The target is a phosphate signaling complex PhoU family protein from Mycobacteroides abscessus.

Target sequence: MLALQAPVASELRAVVATIHIVGNIDRMAGLAANVGRMALRESPRVTLPGDVRDLVVEMSLAAGHSAQNARCAIERGDPLFARQMEQEDGRMNILHRELFEVVMQPRWPHGCAAAADLVLIGRFYERFADHAVDIARQVYFQATGDHMAPLPQSH

Starting minibinder sequence: MKKIDEKTAKALLKKFKKMSKKEKKKLLKALKNAGFKGAEEFVDLLDDDDGSEDEISAFFSILEKILESIK

Computed backbone of the complex, before any changes:
Amino acid sequence: MLALQAPVASELRAVVATIHIVGNIDRMAGLAANVGRMALRESPRVTLPGDVRDLVVEMSLAAGHSAQNARCAIERGDPLFARQMEQEDGRMNILHRELFEVVMQPRWPHGCAAAADLVLIGRFYERFADHAVDIARQVYFQATGDHMAPLPQSH
Amino acid sequence: MKKIDEKTAKALLKKFKKMSKKEKKKLLKALKNAGFKGAEEFVDLLDDDDGSEDEISAFFSILEKILESIK
């Protein structure tokens, strides 16, 4: 017996959203692996300067929160929560900007190799969080059939 | 640390993408010997062409100083 109906529009949206969500998760896993590989190459451990260490720790915590929020968005399927998650995304972007400014200061005192590592780590955390927000956009699309409009810029 | 301009950064990125596998391997070895722990991840980033222009400019500014420090 052949199927008599094509999938309904909501079922097709679910398939498309799932493909994009899986892609975002795969990229997040790769970014986390990159950070982990860099950490494993330290022998002996290099102590980060206090102000830089605090920023990197805060970025790692923000990345963990973004992963948990993405998981919750998927489980709830709630477009309001997905919108709220996008509204709260600014923390990682602030931390990334602050780290970048510290590393690029005219008199960076910790050597160019450390500067390169920190810029790279900052990018990996920022991209990780950005993929988490993309998951929220897919949850919104799956639930509503619409794409989330970008939030108005206030700065 | 002073960033190179975006036009120069784009030109350097284009040259990097044209480098042979052997040339890239030599660059990676030099960067790792200078203490850049993320050199392999950096090459993957550049091949992906996923960086902002500000980040690309900063990376090439830092790399230039690393390479000068080896000589």

All structures and effects described here are computed predictions, and none has been measured in an experiment.

The first mutant combines K37A, A58V and S61T and gives a predicted gain. In the binder's fourth helix, Val58 keeps alanine's contacts with the target's Phe100 and Met104 and adds Val119, while Thr61 reaches Met104 where serine made no steady contact. Fuller coverage of this hydrophobic patch may explain the gain. In the binder's loop, Ala37 retains the backbone hydrogen bonds to the target's Arg41 and Asp117, which need no lysine side chain. This mutant becomes the parent sequence.

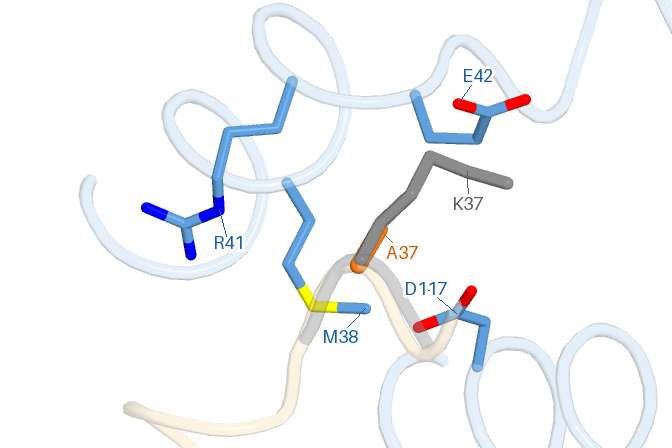
K37A near the target's Arg41, Glu42 and Asp117, with the old side chain gray, the new one orange and target residues blue. In every panel, a dashed line is a polar contact in that particular model; a bond that most other predictions lack is treated as absent in the text.

G38V, D50I and V58A together bring a large predicted loss, and the parent sequence stays. The binder cannot be placed reliably, so its new contacts are unknown. Gly38 had formed a backbone hydrogen bond to the target's Asp117, and a branched valine might strain that loop. The mutant also shrinks Val58 and removes an acid near the target's Arg123.

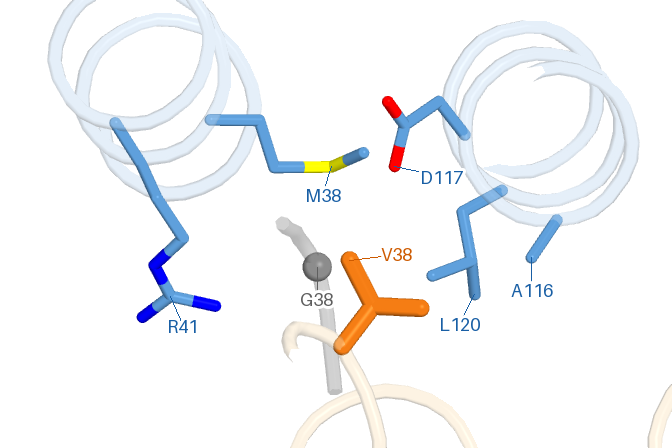
G38V beside the target's Met38, Arg41 and Asp117.

With G38D and L45M, the prediction is essentially unchanged, and neither is kept. The binder's Asp38 forms salt bridges with the target's Arg37 and Arg41, and its Met45 adds Leu120 to leucine's contact with Arg123. However, Asp38 sits near the target's negatively charged Asp117, and the loop loses backbone hydrogen bonds. These effects may cancel.

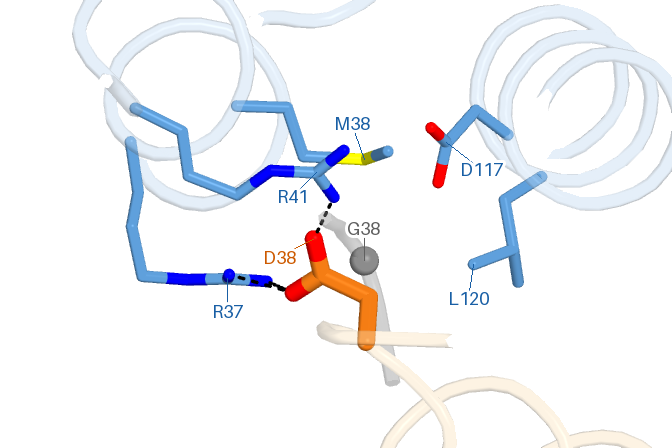
G38D among the target's Arg37, Arg41 and Asp117.

Combining G38D with G51L and I62V yields a large predicted gain. The binder's Asp38 again pairs with the target's Arg37 and Arg41, and its Asp48 picks up a salt bridge to Arg123. Leu51, like the glycine it replaces, only grazes Arg123. Val62 keeps the target's Ala115 and Ala116 but gives up isoleucine's contacts with Met104 and Val119. The contacts do not explain the size of the gain, and G38D brought none alongside L45M, so no single mutation can be credited. All three enter the parent sequence.

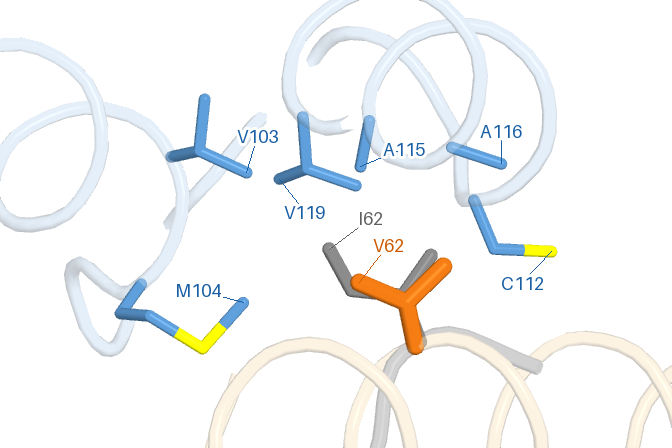
I62V facing the target's Met104, Ala115, Ala116 and Val119.

K3N, D38E and S69N produce a large predicted loss and are dropped. The binder's Asn3 still touches the target's Met104, its Glu38 preserves the salt bridges to Arg37 and Arg41, and its Asn69 brushes Cys112 where serine had no steady partner. The binder's Glu41 loses contact with the target's Leu120, but these modest shifts leave the result unexplained.

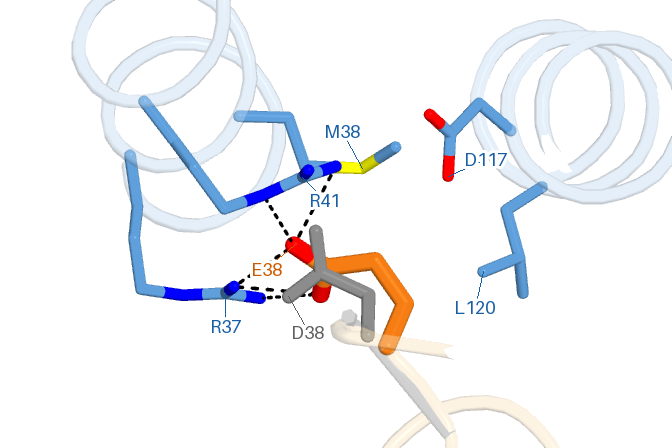
D38E with the target's Arg37, Arg41 and Leu120.

A large predicted loss follows F36Y, F42H and L51F, leaving the parent sequence in place. No dependable binding arrangement emerges. The binder's Phe36 had rested against the target's Ala116, and its Phe42 against Leu120. Both replacements bring polar atoms to nonpolar contacts, a plausible cost, although the bulkier Phe51 near the target's Arg123 could also contribute.

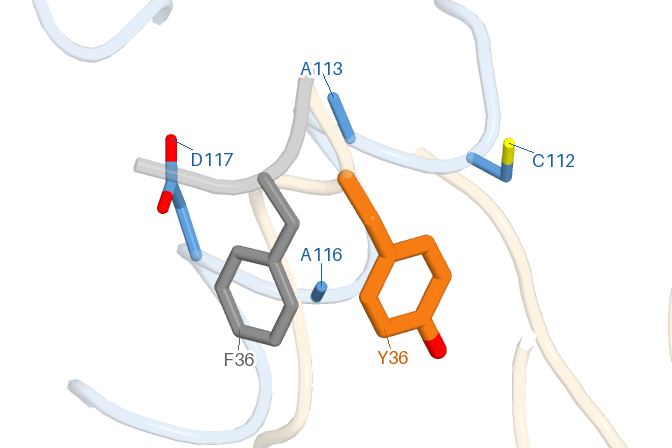
F36Y laid onto the earlier design's pose, near the target's Cys112, Ala116 and Asp117.

The mutant carrying M1N, D48Y and E55V also shows a large predicted loss and is set aside. Its position on the target is uncertain. The binder's Asp48 and Glu55 had each formed a salt bridge with the target's Arg123, which neither replacement can do. Asn1 also substitutes a short polar group for the methionine that lay against the target's Met104.

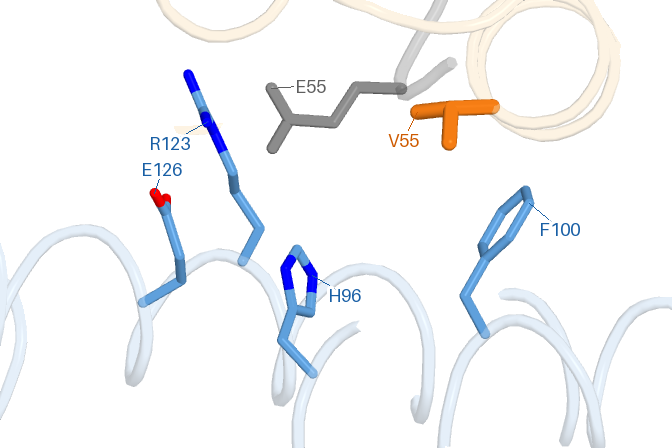
E55V near the target's His96, Phe100, Arg123 and Glu126.

E41Q with F59Y gives a predicted gain. In the binder's third helix, Gln41 gives up glutamate's salt bridge to the target's Arg37 but stays against Leu120 and Phe124, where a neutral group may be easier to bury. In the fourth helix, Tyr59 keeps the target's Val119 and trades Arg123 for Phe100, an aromatic partner. Either change could be responsible, and both join the parent sequence.

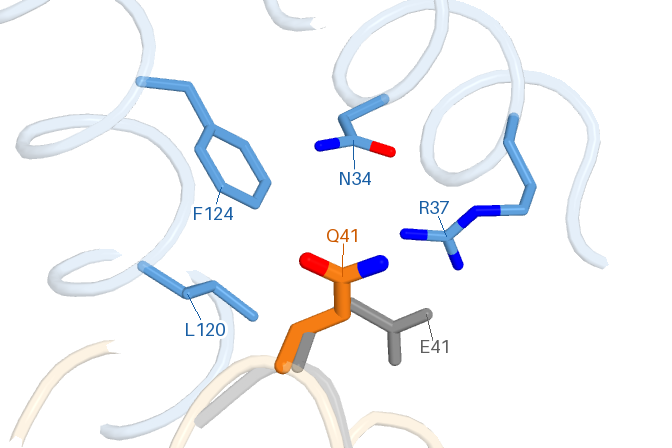
E41Q beside the target's Arg37, Leu120 and Phe124.

For M1I, L45D and T61G, the result is a predicted loss, so none is retained. The binder's Ile1 still meets the target's Met104 and Trp108 but loses the backbone hydrogen bond to Pro106. Asp45 gains a salt bridge to the target's Arg123 while the binder's Asp48 loses its own, making this an exchange of partners. Gly61 hardly reaches the target's Met104 and may also destabilize its helix.

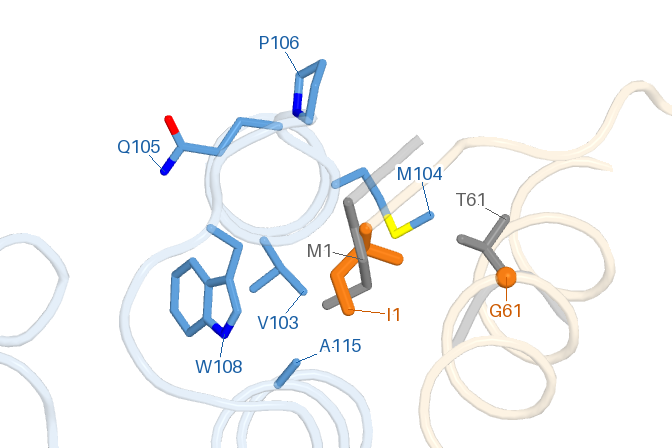
M1I and T61G around the target's Met104, Pro106 and Trp108.

M1L, F36D and D50W lead to a large predicted loss and are discarded. The complex is too uncertain for contacts to be read. Asp36 would put a charge where phenylalanine met the target's Ala116, close to the acidic Asp117, and Trp50 cannot reproduce aspartate's salt bridge with the target's Arg127. Leu1 is chemically milder, but its own effect is unknown.

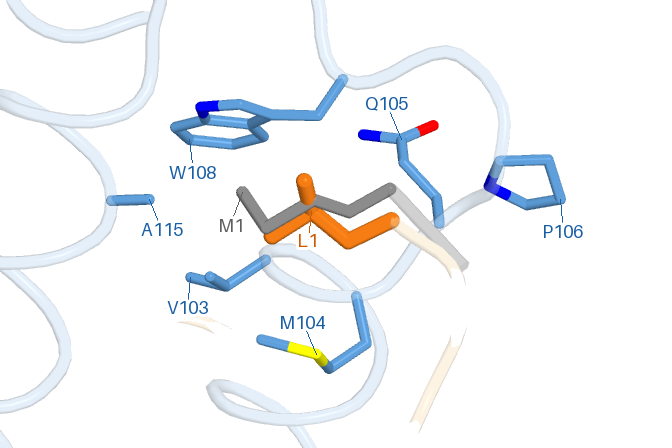
M1L near the target's Met104, Gln105 and Trp108.

Pairing L51Q with D54E results in a predicted loss, and the parent sequence stands. Gln51 skims the target's Arg123 much as leucine did. Glu54 reaches a new salt bridge with the target's Arg97, whereas aspartate only brushed Phe100. Meanwhile, the binder's Glu55, Tyr59 and Val62 lose the target's His96, Phe100 and Val119, respectively, suggesting that looser helix packing outweighs the new charge pair.

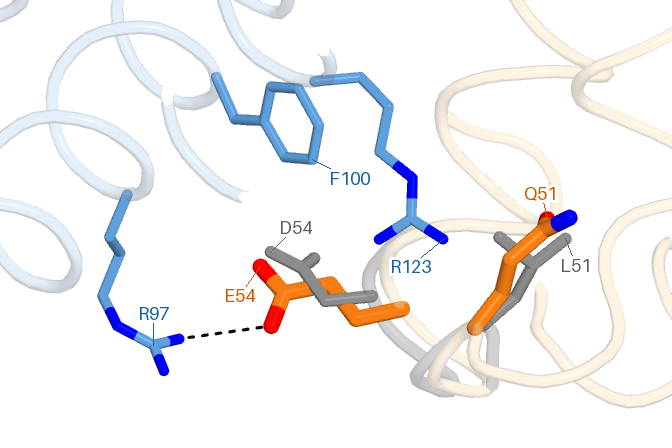
D54E and L51Q with the target's Arg97, Phe100 and Arg123.

A37V, Q41A and D54L leave the prediction about level and are not carried forward. The binder's Val37 adds the target's Pro44 to its contact with Arg41, and its Leu54 settles against Phe100. Ala41 keeps the target's Leu120 but no longer reaches Phe124. The added nonpolar contacts may offset the lost one.

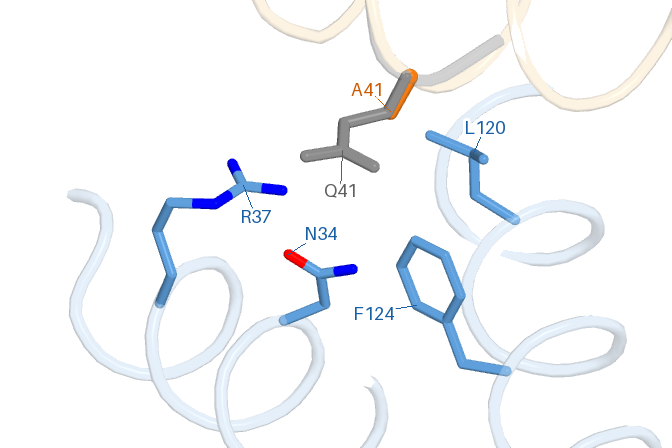
Q41A near the target's Leu120 and Phe124.

F42E and I66A cause a large predicted loss, with no trustworthy placement of the binder, and are rejected. The binder's Phe42 had only lightly touched the target's Ala116, Val119 and Leu120, but it may support the binder's own fold, and glutamate suits a nonpolar setting poorly. Ala66 also removes most of the side chain that met the target's Cys112.

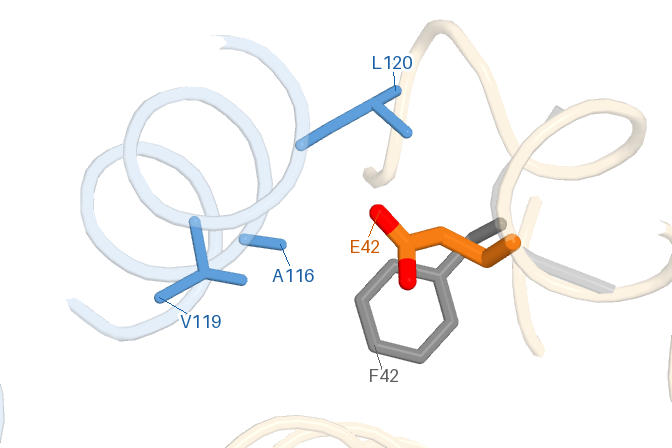
F42E laid onto the earlier design's pose, by the target's Ala116, Val119 and Leu120.

The combination of M1W and K3V registers a predicted loss and is not adopted. The binder's Trp1 keeps the target's Met104 and Trp108, adds Val103 and Ala115, and hydrogen-bonds to the backbone of Val103 and Gln105. Val3 still touches Met104, as lysine did. The binder's Val62 loses Ala115, perhaps displaced by the large ring, but the contacts offer no clear explanation.

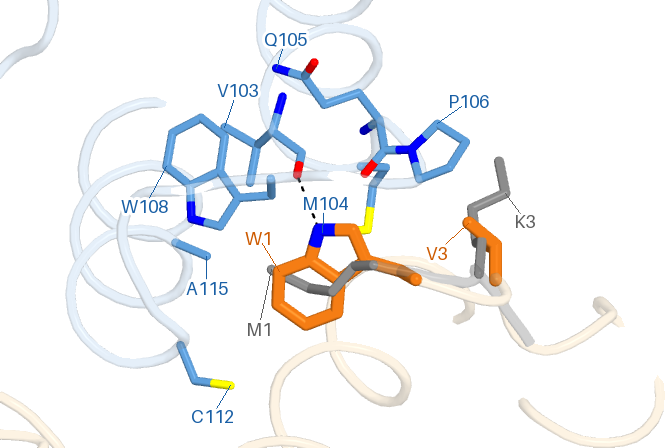
M1W and K3V among the target's Val103, Met104, Trp108 and Ala115.

L45Q, V62W and I66L likewise give a predicted loss, and the parent sequence is unchanged. The binder's Gln45 adds a hydrogen bond to the target's Arg123, and its Leu66 maintains the Cys112 contact. Trp62 spreads toward the target's Val103, Met104, Trp108 and Cys112 but leaves Ala116 and Val119. The binder's Met1 loses Trp108 and its Tyr59 loses Phe100, so the tryptophan may be crowding the interface.

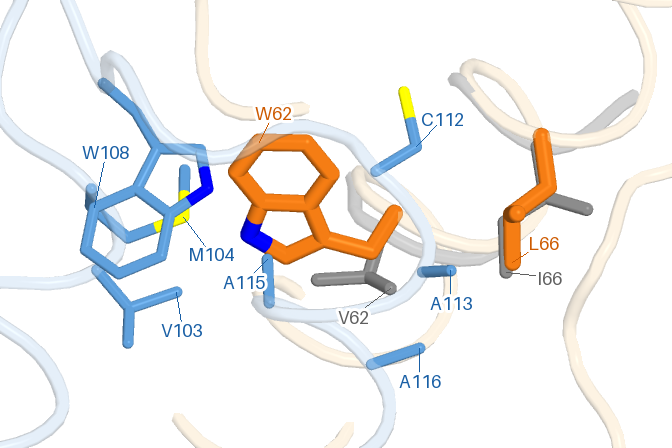
V62W and I66L against the target's Met104, Trp108, Cys112 and Ala115.

D48Y and D54W amount to a predicted loss and are left out. Tyr48 gives up aspartate's salt bridge and only grazes the target's Arg123. Trp54 covers the target's His96, Arg97 and Phe100, but the binder's Glu55 loses Phe100 and its Val62 loses Ala115 and Val119. The added aromatic contact apparently fails to compensate.

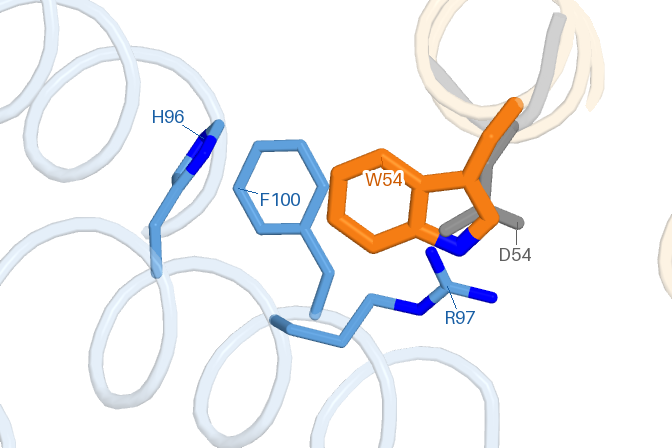
D54W beside the target's His96, Arg97 and Phe100.

With D50E, T61E and V62T comes a large predicted loss, and none is kept. The binder's Glu50 preserves the salt bridge to the target's Arg127 but approaches the like-charged Asp130. Glu61 sets a charge beside the target's Met104, while Thr62 retains Ala116 and loses Ala115 and Val119. Added polarity on this hydrophobic surface is a likely contributor.

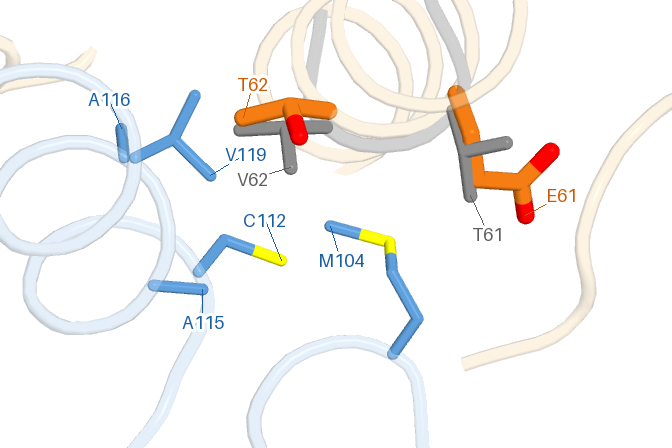
V62T and T61E facing the target's Met104, Ala115, Ala116 and Val119.

The best design is the parent sequence established by the eighth mutant. It carries K37A, G38D, E41Q, G51L, A58V, F59Y, S61T and I62V, and shows a large predicted gain over the start, with a confidently modelled interface.

Final sequence: MKKIDEKTAKALLKKFKKMSKKEKKKLLKALKNAGFADAEQFVDLLDDDDLSEDEISVYFTVLEKILESIK

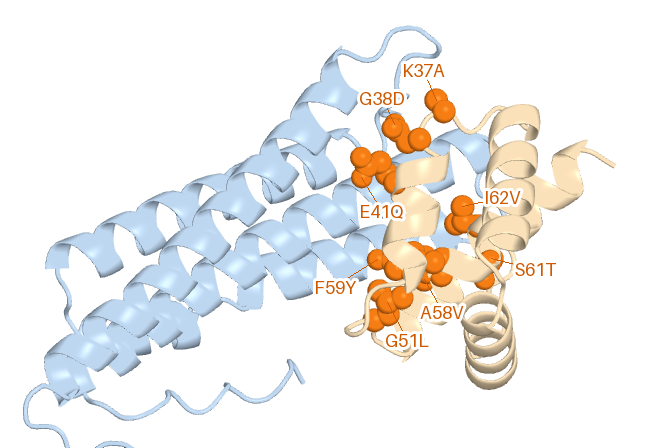
The final complex, with the target pale blue, the binder pale orange and side chains that differ from the start as orange spheres.

Because the mutations came in groups, preferences at single positions remain inferences. The predictions favor a binder that covers the target's hydrophobic surface at Phe100, Met104, Ala115, Ala116 and Val119 with compact, uncharged side chains at positions 58, 61 and 62 and an aromatic one at 59. The binder's Met1, Phe36 and Ile66 extend this coverage around the target's Trp108, Ala116 and Cys112, while its Phe42 and neutral Gln41 lie by Leu120. Along the charged edge, the predictions favor acids: the binder's Asp38 for the target's Arg37 and Arg41, Asp48 and Glu55 for Arg123, and Asp50 for Arg127. They disfavor combinations that remove these acids, make the nonpolar contacts more polar, or place tryptophan at binder positions 1, 54 or 62, where added contacts come with the loss of existing ones.